The target is a bacterial SnoaL-like domain-containing protein.

Target sequence: MSVTELPQSPTAGLYQEIQQFYAQQMHLLDDGRVGEWADTFTEDGVFAANAQPVPAVGRAAITEAAAKATEAYAAAGVQRRHWLGMVSVESATPEAVTARCYALVIETPRGGRPEIKASTLCEDRIVRSGGTWRIQDRQITRDDLI

Starting antibody Fv, with VH and VL each numbered sequentially: VH: DVQLQESGPSLVKPSQTLSLTCSVTGDSLRFMYWSWIRKFPGNRLEYMGYVRSRGRTYYNPSLKSRISITRDTSKNQYYLDLNSVTTEDTATYYCANLVYGYWGQGTLVTVSA VL: DIVLTQSPATLSVTPGNSVSLSCRASQSISSSLHWYQQKSHESPRLLIKAVKIRASGIPSRFSGSGSGTDFTLSINSVETEDFGMYFCQQLKTPPFTFGGGTKLEIK

This is the structural model for those sequences.
């Protein structure tokens, strides 16, 4: 098996932009601001997860799924936090970035103990759209479902 | 470019197992959803099922006791087995990735004595 | 199963005119409705995903609209290459069912 070349490193500025994007995106989701969170996807964005039998195709489908989930967590009195780390920009052009990161999902019932509910790999295609970064394709792999 | 191609017999006898292969090039089977669909005479399309990551499957309940979908990621192929066929299983069979709209060319399978 | 009912079954049109094809779902599928074209002896070709998003390479004369249970595919100024079968398909709940089709034919 031949040695695989490592990807070229992104510029420091680009890496910081992607980190800021992820932080803001997860804050929107964890705060229940589903519409604003969904706007971080392109109109034709795809969200696929091995935890779900059905991929979400299009921003409208992504919004609906997240709204349903957010409503359920609110009704159950559960706070979720998405902690993203080990972010890597795998390839980049001025208009498109392929990124990879790990996500831990921590759930805390009101008055209860935090619990790690999921450990995942996130693989994203992120594009420049309307002067901002948006997810075109997000692939989530839950480690417990490999 | 992603390409899907069905292969297998065009004629199967009643009560036997219909077995088809889908060969995929240009993308990996390890992720996403890889489906089988069939088209009956008269243009009725029926969703049969999928295989996805870790070999997990979904089968249309109408076929549940007769259908098996498997894969071999080293060959980048996935398979359909349909047991106990009758003449009502005569159809054109397609493999497809419905998220991106990739379809094979289709293969007509006739079930006849 | 979610039943998709397409109408009309056959639609005759003179090239240059515009048409609309209907797809109705037996229960809400929100925006998870896709449109396919299938010509004789060819595989289905994705036209529109998620109600209104044209697939890559699809001419702008194709457009989609609707939500919930009622959906429409519109073809403005039909061309001779557009004749064939049209299917709607839902990707909301497995099994991912298809409509019965509308045949678009000349005249």
């Amino acid at each position: 098996m031949s040695v695989t070349e490592l990807p070229q490193s992104p510029t420091a500025g680009l890496y910081q932009e992607i980190q800021q994007f992820y932080a803001q995106q997860m804050h929107l989701l964890d705060d229940g601001r589903v519409g604003e969170w969904a706007d971080t996807f392109t109109e034709d964005g795809v969200f696929a997860a091995n935890a779900q039998p059905v991929p979400a195709v299009g921003r409208a489908a992504i919004t609906e799924a997240a709204a349903k989930a957010t409503e359920a967590y609110a009704a159950a009195g559960v706070q979720r936090r998405h902690w993203l780390g080990m972010v890597s920009v795998e390839s980049a052009t001025p208009e498109a970035v392929t990124a990879r990161c790990y996500a831990l999902v921590i759930e805390t019932p009101r008055g209860g103990r935090p619990e790690i509910k999921a450990s995942t790999l996130c693989e994203d295609r992120i594009v420049r759209s309307g002067g901002t970064w948006r997810i075109q394709d997000r692939q989530i792999t839950r480690d417990d479902l490999i | 470019d992603v390409q899907l191609q069905e292969s297998g017999p065009s004629l199967v006898k009643p009560s036997q197992t219909l077995s088809l292969t889908c060969s995929v090039t240009g993308d990996s089977l390890r992720f996403m959803y890889w489906s089988w669909i069939r088209k009956f005479p008269g243009n009725r399309l029926e969703y049969m099922g999928y295989v996805r990551s870790r070999g997990r499957t979904y089968y249309n309940p109408s076929l549940k006791s007769r259908i098996s979908i498997t894969r071999d990621t080293s060959k980048n192929q996935y398979y359909l087995d349909l047991n106990s066929v009758t003449t009502e299983d005569t159809a054109t069979y397609y493999c497809a990735n419905l998220v991106y709209g990739y379809w094979g060319q289709g293969t007509l399978v006739t079930v006849s004595a | 199963d979610i039943v998709l009912t397409q109408s009309p079954a056959t639609l005759s049109v003179t090239p240059g005119n515009s048409v609309s094809l209907s797809c109705r779902a037996s229960q809400s599928i929100s925006s998870s409705l896709h449109w396919y074209q299938q010509k004789s002896h060819e595989s289905p070709r994705l036209l529109i995903k998620a109600v209104k998003i044209r697939a890559s390479g699809i001419p702008s004369r194709f457009s989609g609209s609707g939500s919930g249970t009622d959906f429409t595919l519109s073809i403005n100024s039909v061309e001779t290459e557009d004749f064939g079968m049209y299917f709607c398909q839902q990707l909301k709940t497995p099994p991912f069912t298809f409509g019965g089709g509308t045949k678009l034919e000349i005249k």

Nothing here is measured in an assay: all structures and effects on binding are a model's predictions.

Design 1 changes VH Arg52 to Phe, VH Arg54 to Glu and VL Ile53 to Lys. Predicted affinity is far lower than for the starting Fv, which is the reference until a design improves on it. In the reference, VH Arg52 hydrogen-bonds to the target backbone at Asn50 and Gln52, VH Arg54 does so at Leu145 and Ile146, and VL Ile53 rests against target Glu43 and Asp44. The variant cannot be placed reliably. Losing the arginines' hydrogen-bond donors is a plausible cause, though no mutation is isolated.

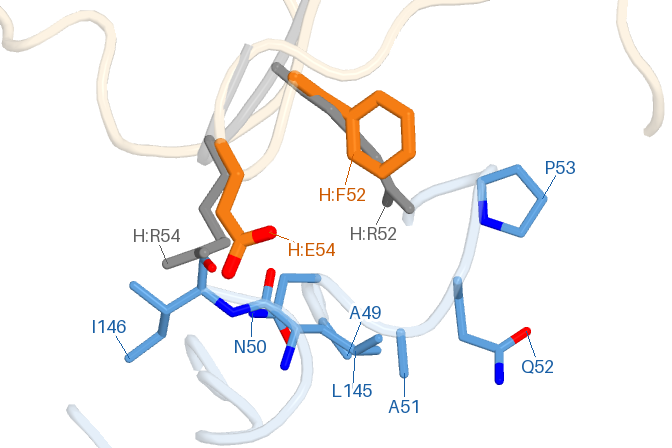
VH Arg52 to Phe and VH Arg54 to Glu are overlaid on the reference pose, with old side chains gray, new ones orange, and target Ala49 to Pro53, Leu145 and Ile146 blue. Throughout, dashed lines are the polar contacts of just the one model drawn; some don't hold up in repeat predictions, and the text doesn't count them.

Design 2, VH Val99 to Ile in CDR-H3, is predicted to bind about as well as the reference. Valine touches target Val46 and Pro55, whereas the larger isoleucine keeps only Val46. Elsewhere, VH Arg30 gains a salt bridge to target Glu123. The mutation is not kept.

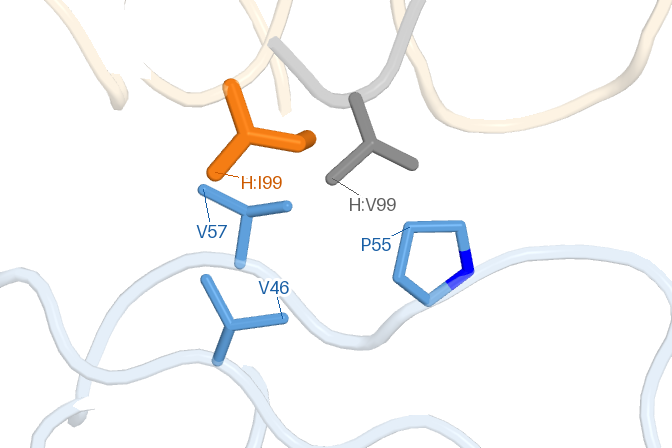
VH Val99 to Ile is shown with target Val46, Pro55 and Val57.

Design 3 combines VH Tyr33 to Met, VL His34 to Val and VL Lys92 to His, and comes out far behind in the prediction. VH Tyr33 normally lies against target Pro53 and Pro55 and hydrogen-bonds to the backbone of Ala49 and Gln52. VL His34 contacts target Val57, and VL Lys92 grazes target Val54. No dependable pose emerges, but methionine's lack of a ring and hydroxyl may contribute.

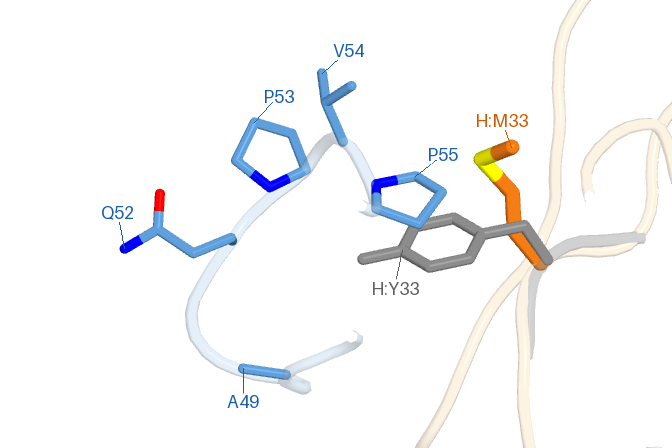
VH Tyr33 to Met is overlaid on the reference pose beside target Ala49, Gln52, Pro53 and Pro55.

Design 4 carries only VL Ser32 to Ile, in CDR-L1, and is much less likely to bind, by the model. The serine has no stable target contact and the variant's placement is uncertain, so contacts do not explain the result. There may be too little room for a branched side chain.

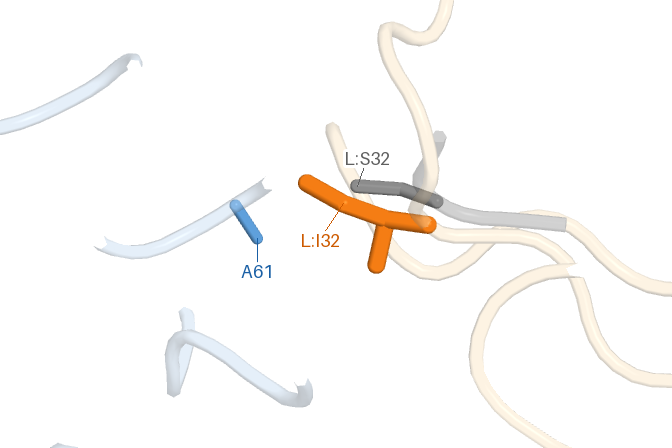
VL Ser32 to Ile is overlaid on the reference pose near target Ala61.

With VH Ser53 to Gln, VL Ser30 to Arg and VL Leu91 to Phe, design 5 leaves predicted affinity essentially unchanged. The longer VH Gln53 hydrogen-bonds to target Thr141, and VL Phe91 meets target Val57. VL Arg30 replaces a hydrogen bond to target Glu64 with a salt bridge, but approaches the target's positive Lys68. The pose shifts, and VH Tyr33 loses its contacts with target Gln52 and Pro53. Gains and losses may cancel, and the reference stands.

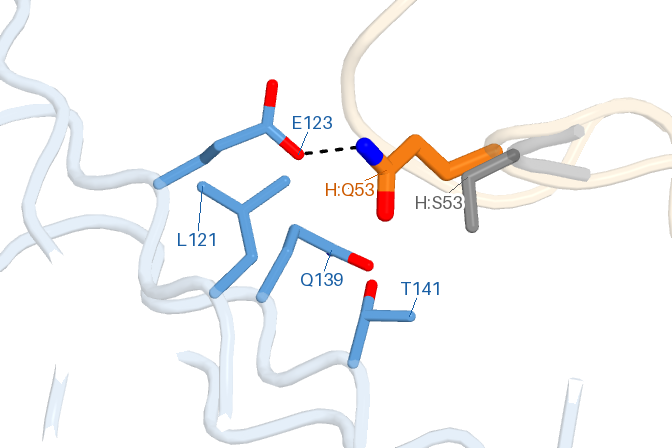
VH Ser53 to Gln is shown in the variant's pose with target Leu121, Glu123, Gln139 and Thr141.

Design 6 changes VH Tyr100 to Glu, VL His34 to Tyr and VL Lys92 to Phe, and is predicted to bind worse. The hydrogen bond from VH Tyr100 to target Asp137 disappears, and glutamate is probably a poor partner for that acid. VL Tyr34 loses the histidine's contact with target Val57, while VL Phe92 only brushes target Pro55. The pose also moves, so the cause may be shared.

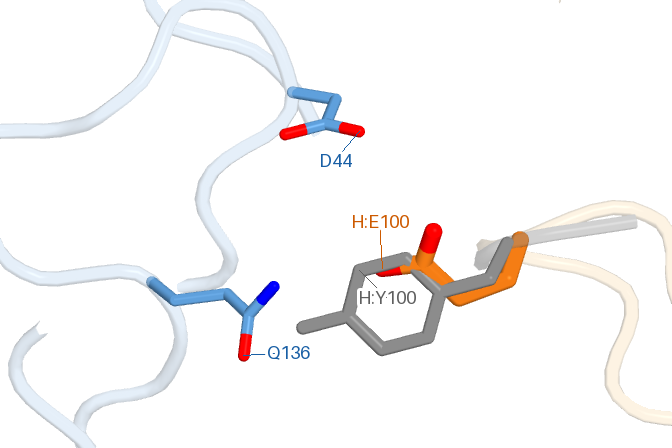
VH Tyr100 to Glu is shown in the variant's pose with target Asp44 and Gln136.

In design 7, VL Phe96 to Tyr in CDR-L3, predicted affinity is far lower. The phenylalanine sits against target Val54, and the variant has no reliable pose. The added hydroxyl may be hard to accommodate at this nonpolar contact.

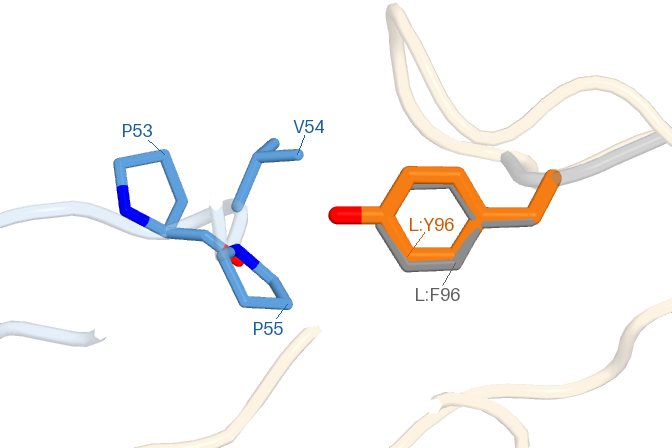
VL Phe96 to Tyr is overlaid on the reference pose beside target Pro53, Val54 and Pro55.

Design 8 joins VL Phe96 to Tyr with VH Met32 to Glu and VL His34 to Gln. It comes out behind the reference in the prediction, though by less than design 7. VL Tyr96 makes only glancing contact with target Val54, and VL Gln34 loses target Val57. VH Met32 skims target Gln139, whereas glutamate there lies near target Asp137 and probably repels it. These contacts do not explain why the drop is milder.

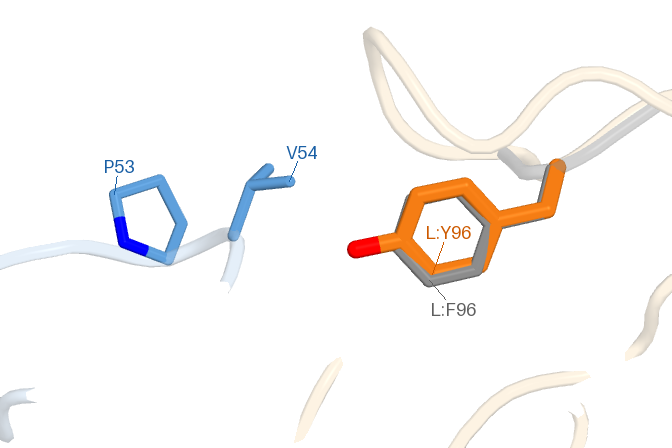
VL Phe96 to Tyr is shown in the variant's pose with target Pro53 and Val54.

Design 9, VH Tyr50 to Leu in CDR-H2, is about level in the prediction and is not kept. Leucine gives up the tyrosine's hydrogen bond to the target backbone at Pro53 and makes no lasting contact, suggesting that this bond is dispensable.

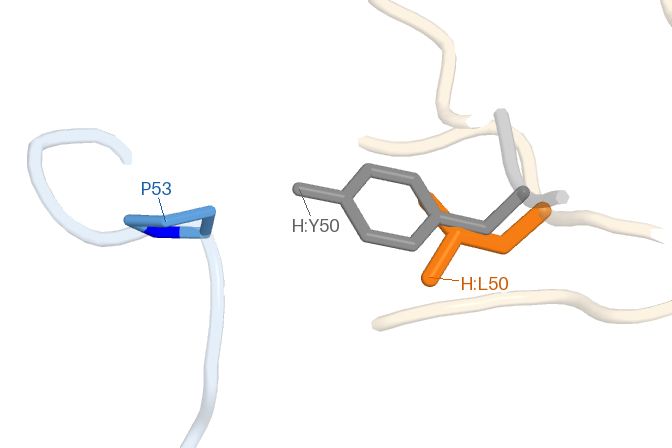
VH Tyr50 to Leu is shown with target Pro53.

Design 10 introduces VH Arg54 to Tyr, VL Ile53 to Val and VL Leu91 to Ile, with no clear change in predicted affinity. VH Tyr54 trades the arginine's backbone hydrogen bonds for packing against target Thr141 and Ile146. VL Val53 still touches target Glu43 and Asp44, and VL Ile91 reaches target Val57. VH Arg54 thus appears replaceable, but the reference stays.

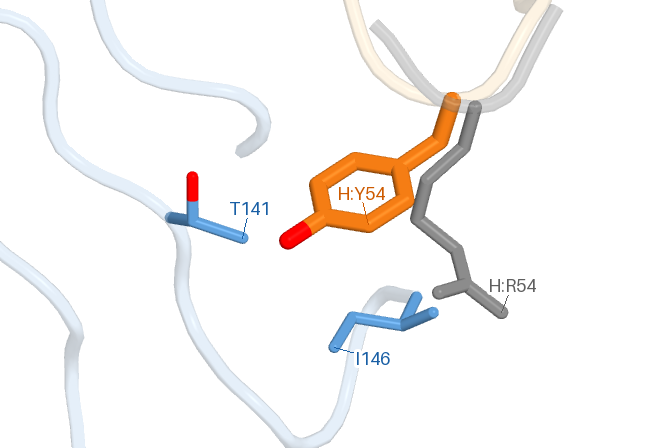
VH Arg54 to Tyr is shown in the variant's pose with target Thr141 and Ile146.

Design 11, VL Ser31 to Met in CDR-L1, is predicted to bind better and becomes the reference. Serine grazes the target's helical Ala60 and Ala61, and methionine only Ala60, so the benefit may be indirect. New packing joins VH Met32, Tyr33 and Val99 to target Asp137, Ala48 and Val57, respectively. It may outweigh the loss of hydrogen bonds to the target backbone at Gln52 and of VH Tyr33's contact with target Pro53.

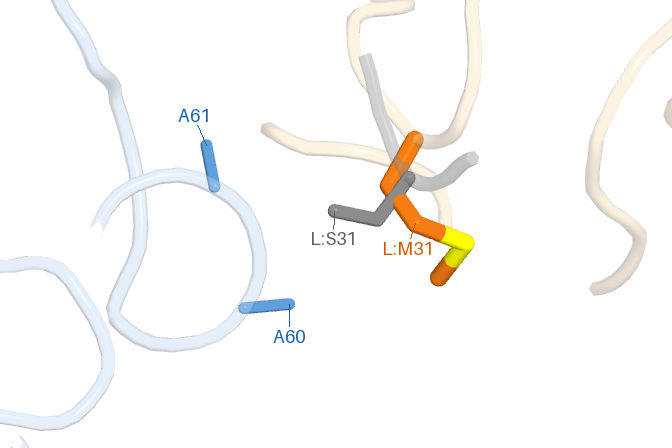
VL Ser31 to Met is shown with target Ala60 and Ala61.

Design 12 adds VH Met32 to Asn and roughly ties the new reference in the prediction. Packing against target Asp137 gives way to a hydrogen bond with target Gln139, apparently an even exchange. Methionine is retained.

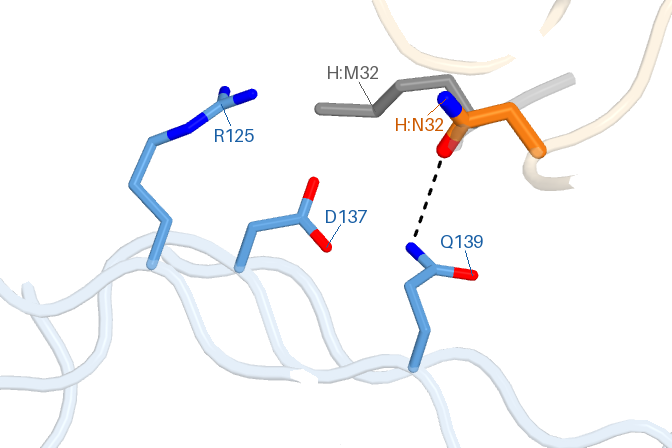
VH Met32 to Asn is shown with target Arg125, Asp137 and Gln139.

Design 13 changes VH Phe31 to Lys in CDR-H1. Predicted affinity is higher, and the mutation is carried forward. Phenylalanine lies against target Glu123, while lysine scarcely reaches target Gln139. Neighboring VH Met32 moves from target Asp137 to Ala48, Ala49 and Asn50, and VH Asp27 loses a salt bridge to target Arg125. The gain may reflect this repacking or the removal of a nonpolar ring from beside an acid.

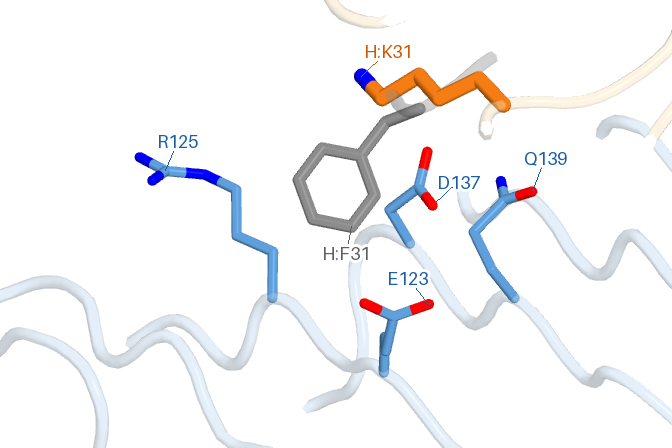
VH Phe31 to Lys is shown with target Glu123, Arg125, Asp137 and Gln139.

Design 14 adds VH Ser53 to Leu, VL Lys92 to Arg and VL Pro94 to Leu, and comes out ahead of design 13 in the prediction. VH Leu53 settles against target Thr141, where serine made only faint contacts with target Asn50 and Ile146. VL Leu94 keeps the proline's contact with target Val54 and extends to Pro53, and VL Arg92 preserves the lysine's salt bridge to target Glu64. The extra packing may outweigh VH Arg54's lost bonds to target Asp143, although no single mutation can be credited.

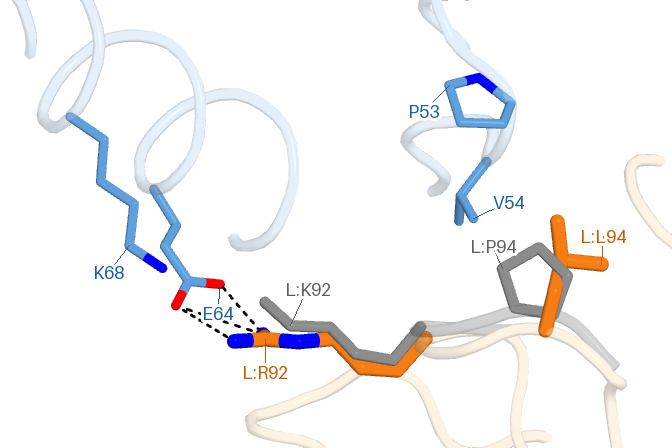
VL Pro94 to Leu and VL Lys92 to Arg are shown with target Pro53, Val54, Glu64 and Lys68.

Design 14 is the best overall, with a confidently modelled interface and far higher predicted affinity than the start. It carries VH Lys31 and Leu53 and VL Met31, Arg92 and Leu94.

Final sequence: VH: DVQLQESGPSLVKPSQTLSLTCSVTGDSLRKMYWSWIRKFPGNRLEYMGYVRLRGRTYYNPSLKSRISITRDTSKNQYYLDLNSVTTEDTATYYCANLVYGYWGQGTLVTVSA VL: DIVLTQSPATLSVTPGNSVSLSCRASQSISMSLHWYQQKSHESPRLLIKAVKIRASGIPSRFSGSGSGTDFTLSINSVETEDFGMYFCQQLRTLPFTFGGGTKLEIK

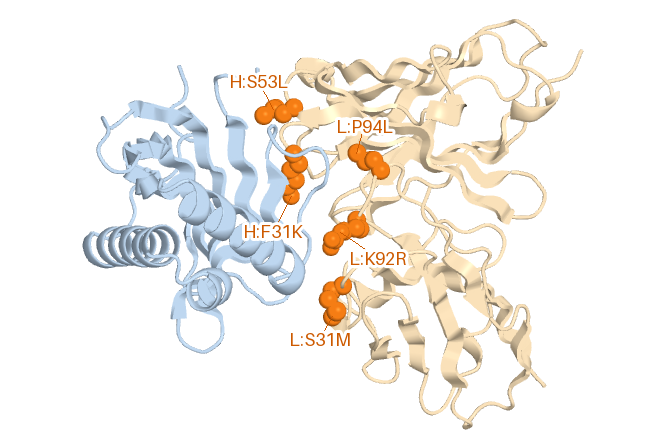
The final complex has the target in pale blue, the binder in pale orange and the mutated side chains as orange spheres.

The predictions favor a binder that grips the target from Val46 to Val57. Hydrogen-bond donors at VH Tyr33 and Arg52 engage its backbone, while nonpolar VH Met32 and Val99 and VL Leu91, Leu94 and Phe96 pack along it with VL His34. Around this core, VH Tyr100 hydrogen-bonds to target Asp137, and positive VH Arg30, VL Lys49 and VL Arg92 pair with target Glu123, Asp44 and Glu64, respectively. VL Met31 and VH Lys31 are each favored despite little direct contact, whereas VH Leu53, VL Arg92 and VL Leu94 are supported only as a group. VH positions 50 and 54 tolerate some change.

The clearest substitutions to avoid are isoleucine at VL 32 and tyrosine at VL 96. On the weaker evidence of combined mutations, the predictions also disfavor glutamate at VH 32, 54 or 100 and the replacement of VH Tyr33, VH Arg52 or VL His34.